Tuning a nanobody against a phage tail assembly chaperone-like protein

The target was a phage tail assembly chaperone-like domain-containing protein from an unclassified Caudoviricetes virus, and the sequence used may be just one domain of it.

Target sequence: MEVLMRIVVDLASGTVTNDTSFSPPAPATDVRASQARWHRNELIASVAWRVSRSNDEAELGLTPSEDRTALLQYVQALRDVPEQPGFASDITWPMDPAGA

Starting nanobody: QVQLVESGGGLVQAGGSLRLSCAASGSTSGILSRGWYRQAPGKQRELVAVITTSGITHYADSVEGRSTISSDNAKNTVYLQLSSLKPEDTAVYYCNAFSLDGPDGYHDYYYWGQGTQVTVSS

Here is the predicted structure of the unmutated complex.
Amino acid sequence: MEVLMRIVVDLASGTVTNDTSFSPPAPATDVRASQARWHRNELIASVAWRVSRSNDEAELGLTPSEDRTALLQYVQALRDVPEQPGFASDITWPMDPAGA
Amino acid sequence: QVQLVESGGGLVQAGGSLRLSCAASGSTSGILSRGWYRQAPGKQRELVAVITTSGITHYADSVEGRSTISSDNAKNTVYLQLSSLKPEDTAVYYCNAFSLDGPDGYHDYYYWGQGTQVTVSS
């Protein structure tokens, strides 16, 4: 087990501390993972209004404006992107059922 | 934890224009998108426009071509410009914000303002 440390320097005071609770990211893979999670969050945010509409329609017993199951499966697939076997080097991005 | 305050509503003549503002305060760093909804008397609340933090937008068909959503992230404020107003645009306009709980997004948060009345007279 490797112990990884972050050193924090306050340039104004010159104080140097060790953050022993810090676990630095893996080099390139961790950067790609952070970027992929950001992109995944952006995709979820771009369809959040459709989820809100679908929830309202279901609560009120209204006819859905779009296929609710397909929409929720898309959002769930987005949430599960970090669990893909190739994450974050080989990602299969789910397709929006409304705008393939 | 997020508070949204709309302003800029009022009475306007058909064919006129309005600019709605929505200021966000509180724990705003987690907001991923903001939007505008409206509800006319006796109708279901409907989306008007939405914008993500990266600038991706969507407009309802009923306002496309005559509305613009934009954001000023430094002021935590989103704007909706409406032009060529019609009596059918009369509604209470609500601002909305969306965020996720934690880095993996297991819980969705939707925040709503109290609404601002827009009335379009002929």

Numbering runs sequentially along each chain, without an antibody scheme. The site was mostly helical, taking in target residues from R37 to D56, plus R79 and the loop residue L62. All structures and binding effects here were computed, and experiments would be needed to confirm them. Each mutant was built on and compared with the best design so far, called the baseline.

V50->Q, in the nanobody's CDR2, gave a poorer predicted binder. Valine had rested against target W49, and the mutant could not be placed reliably. A polar amide was probably a poor partner for that aromatic ring.

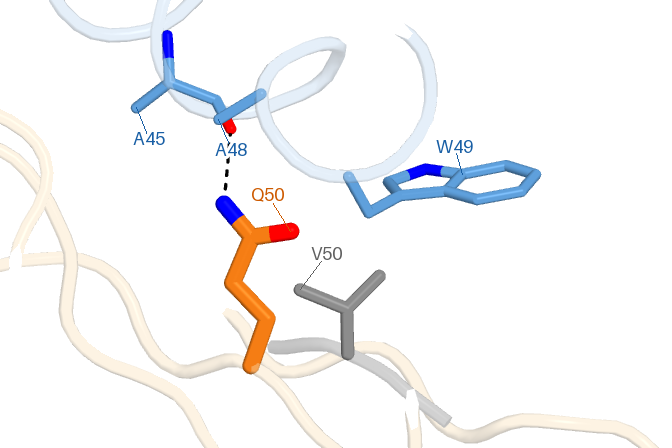
V50->Q near target A45, A48 and W49, with the old side chain gray, the new one orange and target residues blue. Only one of the repeated predictions is pictured each time, with dashes for its possible hydrogen bonds; the text follows the consensus of the predictions, so the two can differ.

L32->H with L100->T came out far behind in the prediction. Binder L32 had covered target A45, while L100 in CDR3 lay against target N41 and I44. No trustworthy pose emerged, plausibly because both swaps put polar groups on a largely nonpolar patch.

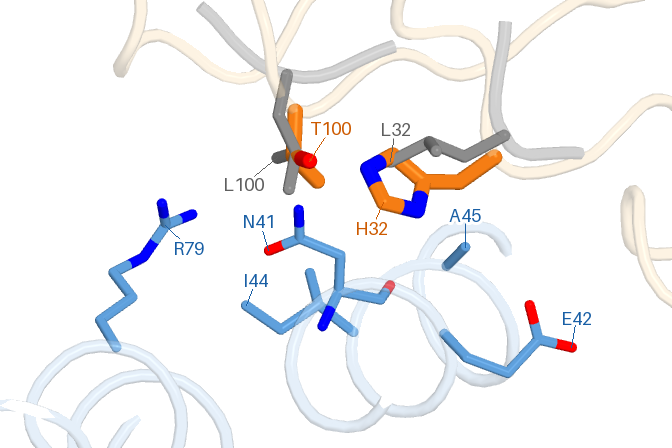
L32->H and L100->T laid onto the earlier pose, near target N41, I44 and A45.

H58->Y with L100->S scored below the baseline, which was still the starting design. The histidine had leaned on target W49, and the new binding geometry was uncertain. Serine may have been too small and polar to cover target I44, though the tyrosine could also have been responsible.

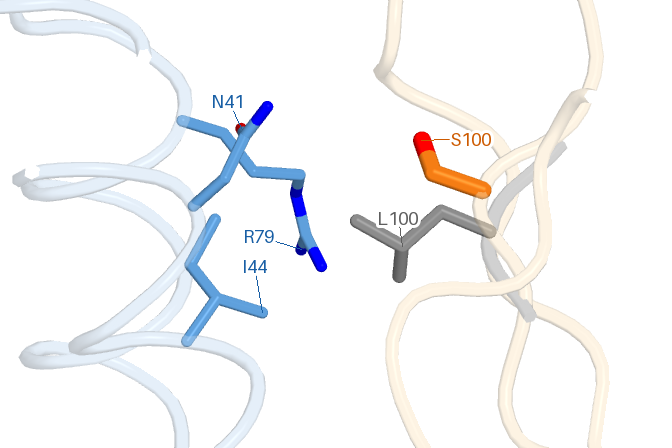
L100->S beside target N41, I44 and R79.

P103->W with H107->I outperformed the start in silico and became the baseline. Binder position 103 kept its backbone hydrogen bond to target R40, and the tryptophan added packing against target R37. Position 107 only grazed target R79 before and after. Aromatic rings pair well with arginine's flat guanidinium group, making the tryptophan the likelier contributor.

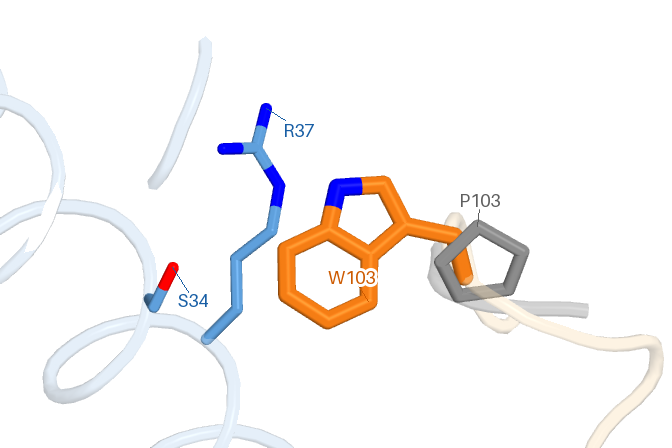
P103->W beside target S34 and R37.

Combining S33->L, L100->V, G105->E and Y106->F was expected to reduce affinity sharply. Binder S33 had brushed target A45, the G105 backbone had hydrogen-bonded to target R79, and Y106 had rested on that same arginine. With no reliable pose, crowding at 33 or 105 and a shorter reach at 100 remained guesses.

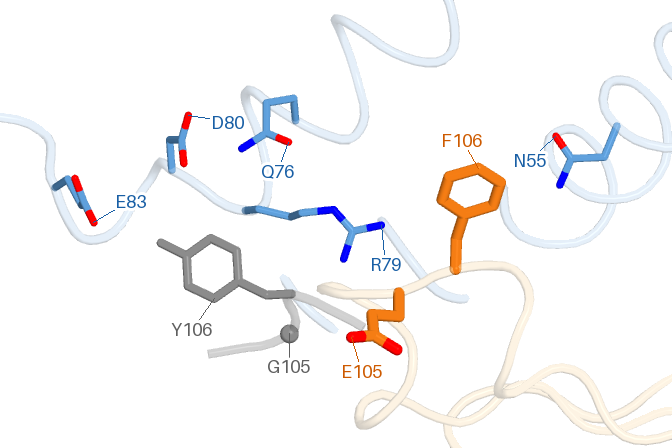
Y106->F and G105->E laid onto the earlier pose, near target Q76, R79, D80 and E83.

S54->A with W103->Y came out ahead in the prediction, and both were kept. Binder position 54 traded a hydrogen bond to target E42 for packing against it. The tyrosine still lay on target R37 and also hydrogen-bonded to it, although the backbone bond to target R40 was lost. A ring bearing a hydroxyl may have suited the arginine, but neither swap was tested alone.

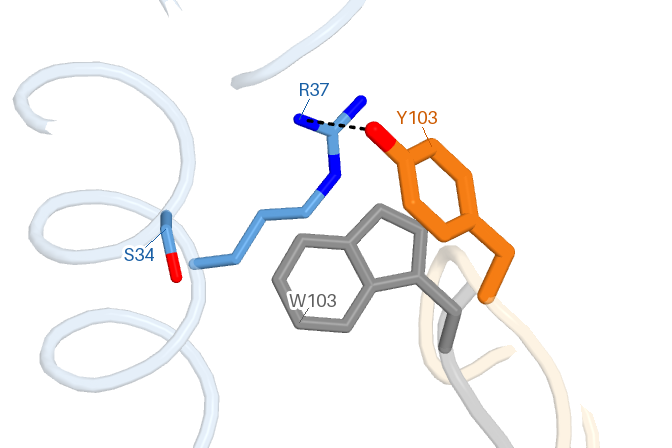
W103->Y beside target S34 and R37.

I56->N with G102->A made a better predicted binder and the next baseline. Isoleucine had scarcely reached target E42, whereas asparagine hydrogen-bonded to it, a plausible source of the gain. Position 102 had no stable target contact in either form. Elsewhere, binder D104 gained a salt bridge to target R40, while binder Y103 lost its hydrogen bond to target R37.

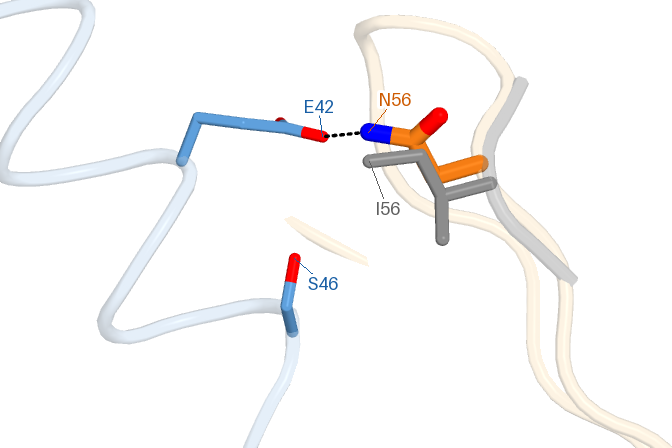
I56->N beside target E42 and S46.

T53->S scored about level with the baseline and was not adopted. Both small hydroxyl residues only skimmed target E42, so threonine's extra methyl group apparently mattered little.

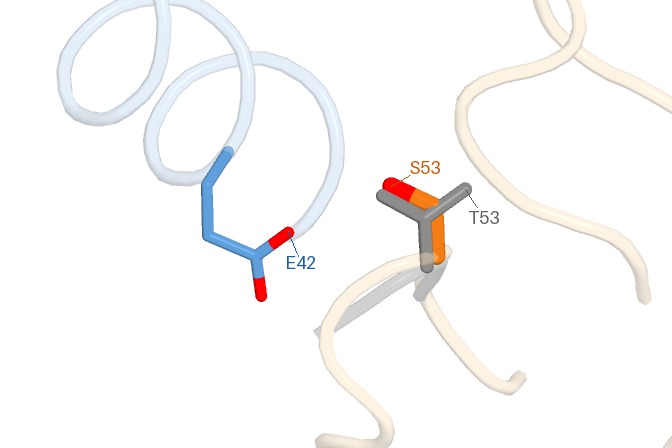
T53->S beside target E42.

Y106->R was expected to enhance affinity and was carried forward. Tyrosine had packed against target Q76 and R79. Arginine kept the R79 packing, hydrogen-bonded to that residue's backbone and formed salt bridges with target D80 and E83. Reaching this acidic pair seemingly outweighed the loss of binder D104's salt bridges to target R37 and R40.

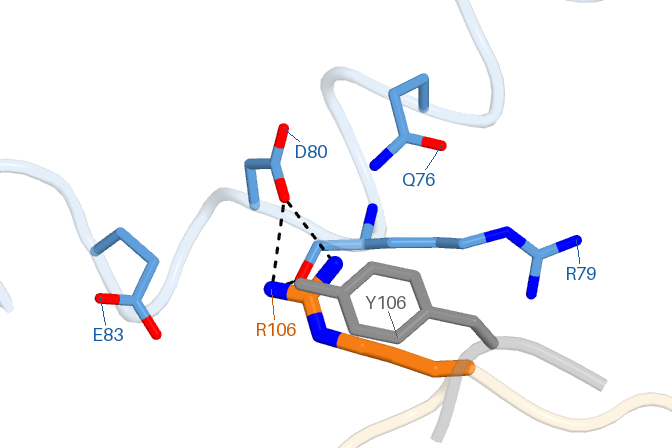
Y106->R among target Q76, R79, D80 and E83.

The mutant carrying L32->A, T53->S, L100->I and Y110->Q scored above the baseline and replaced it. Isoleucine spanned target N41, I44 and A45, where the leucine had by then covered only I44, and the smaller A32 largely withdrew from that patch. Binder S53 made a backbone hydrogen bond to target E42, and Q110 exchanged tyrosine's contacts with target A48 for a hydrogen bond to target S52. Broader coverage from position 100 may have helped, but the credit could not be divided.

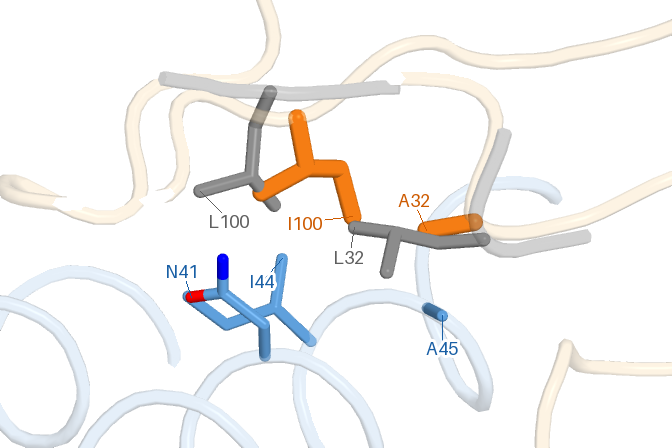
L100->I and L32->A beside target N41, I44 and A45.

A54->G left the prediction essentially unchanged, so alanine stayed. Glycine lost the packing against target W38 and E42 but kept the backbone bond to E42. Binder N56 also regained a hydrogen bond to E42 that the previous mutant had lost, perhaps compensating.

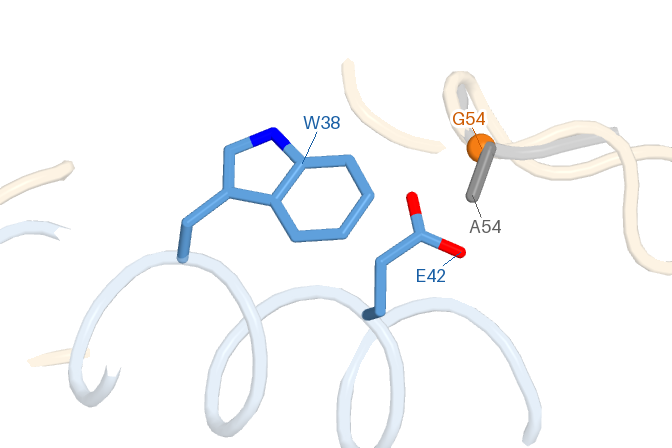
A54->G beside target W38 and E42.

G105->H with Q110->M underperformed badly in silico. Glycine had sat lightly among target R40, N41, I44 and R79. Histidine packed and hydrogen-bonded with R40, while methionine gave up the bond to target S52. The nanobody shifted and shed contacts with target E42, A45 and W49, suggesting that a local gain came at the cost of overall fit.

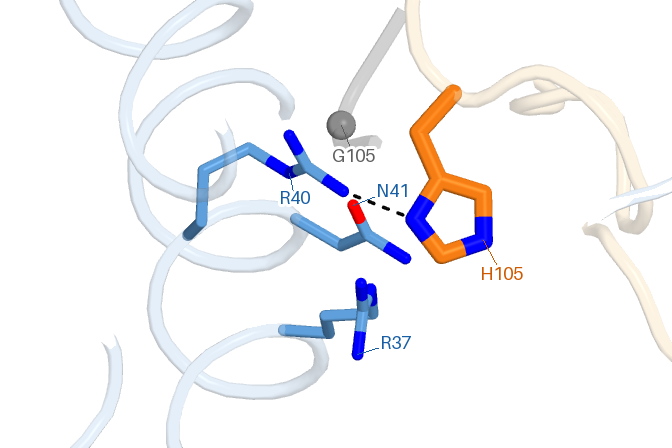
G105->H near target R37, R40 and N41, with the old binder laid onto the new pose.

A54->S with F98->W produced a much poorer predicted binder. Serine still touched target W38 and hydrogen-bonded to E42. Phenylalanine, however, had covered target A48, W49 and S52, and tryptophan kept only A48. Binder I107 also came away from target I44 and A48, so the larger ring may not have fitted.

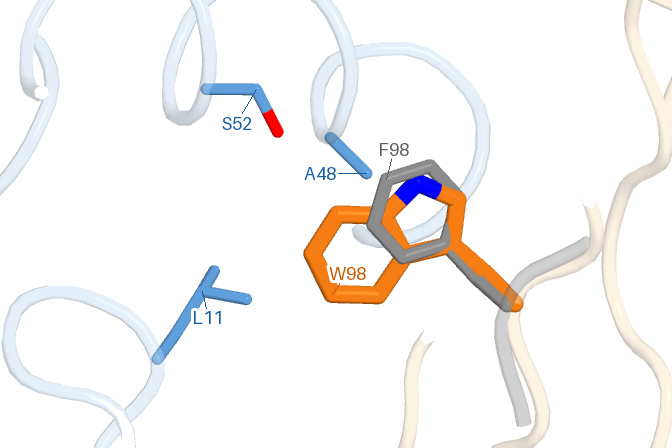
F98->W near target A48 and S52, with the old binder laid onto the new pose.

T52->E scored far below the baseline. Threonine had hydrogen-bonded to target E42 and nestled against A45 and S46, but glutamate retained only the S46 contact. The pose moved, and binder S53 and A54 lost their backbone bonds to E42. Repulsion between the two carboxylates was a likely cause.

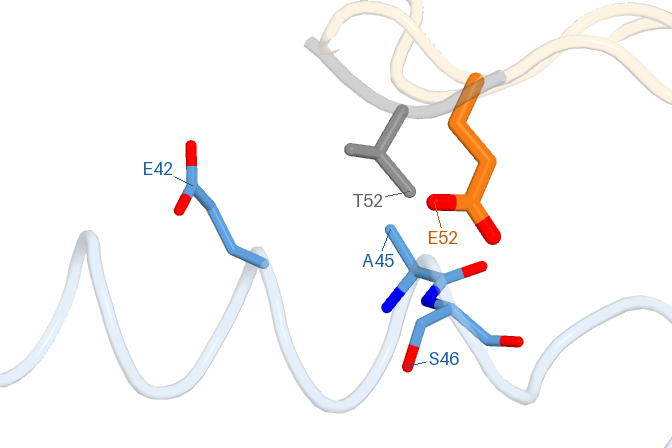
T52->E beside target E42, A45 and S46.

A32->L with Y103->D came out roughly even in the prediction, and neither was kept. Leucine packed against target N41. Aspartate preserved the backbone bonds to target R37 and R40 and replaced ring packing on R37 with a salt bridge, apparently a fair exchange.

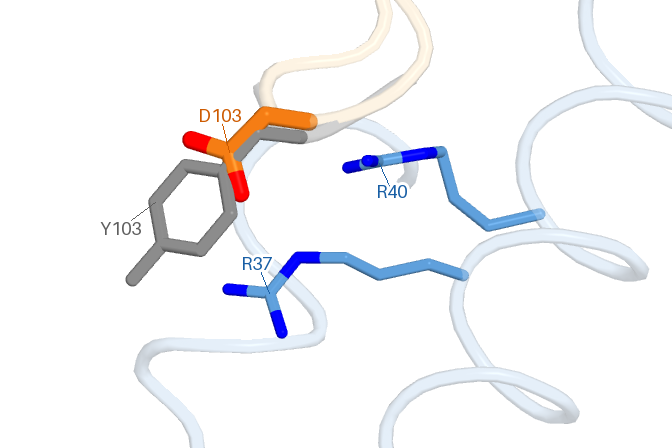
Y103->D beside target R37 and R40.

D101->Y with Y103->R was expected to reduce affinity greatly. Binder position 101 lost its backbone bond to target N41, and arginine at 103 made no lasting contact where tyrosine had held target R37 and R40. Those arginines may have repelled it, though either swap could have disturbed the loop.

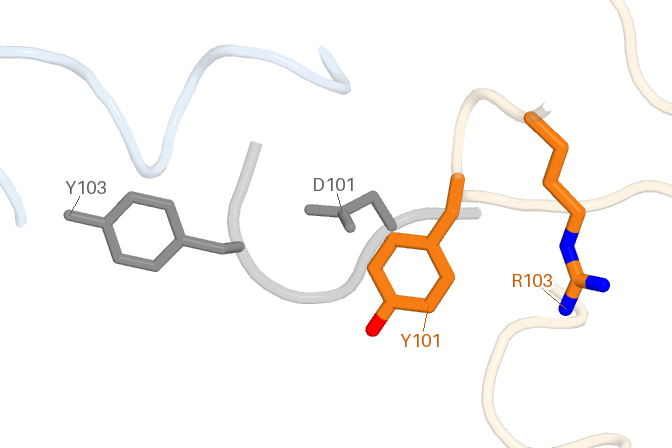
Y103->R and D101->Y, with the old binder laid onto the new pose.

F98->V with Y103->N performed about the same in silico, leaving the baseline in place. Valine barely reached target A48, giving up phenylalanine's broad packing. Asparagine kept the backbone bonds to target R37 and R40 and added a hydrogen bond to R37. That, and a salt bridge from binder D104 to target R79, may have offset the loss.

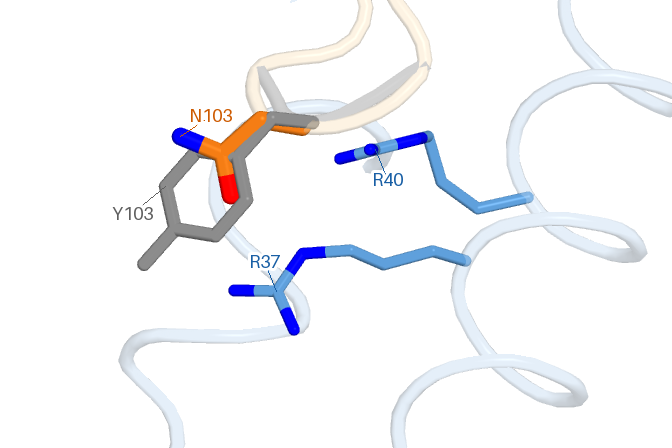
Y103->N beside target R37 and R40.

The best design therefore carried L32->A, T53->S, S54->A, I56->N, L100->I, G102->A, P103->Y, Y106->R, H107->I and Y110->Q. It was a far better predicted binder than the start, with a confidently modelled interface.

Final nanobody: QVQLVESGGGLVQAGGSLRLSCAASGSTSGIASRGWYRQAPGKQRELVAVITSAGNTHYADSVEGRSTISSDNAKNTVYLQLSSLKPEDTAVYYCNAFSIDAYDGRIDYQYWGQGTQVTVSS

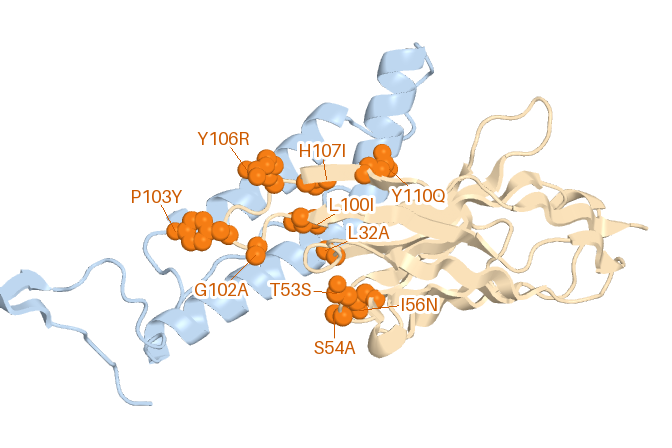
The final complex, with the target pale blue, the binder pale orange and side chains that differ from the start as orange spheres.

Overall, the predictions favored a nonpolar center with polar edges. In the center, binder I100, I107 and F98 covered target I44, A45 and A48, while L47, V50, H58 and F98 gathered around target W49. Leucine or isoleucine suited position 100, and every mutant with something smaller there fell behind, although each also carried other swaps. Around target E42, the preference was for small, uncharged residues at binder positions 52 to 54 that could hydrogen-bond through a side chain or the backbone. Binder position 103 accepted aromatic, amide or acidic side chains facing target R37. Arginine was favored at 106, although in the final model it lay near the like-charged target R79 without its earlier salt bridges.

The predictions argued most directly against glutamate at binder position 52 and glutamine at 50. Less certainly, since these came in combined swaps, they also disfavored arginine at 103, tryptophan at 98 and replacing the glycine at 105.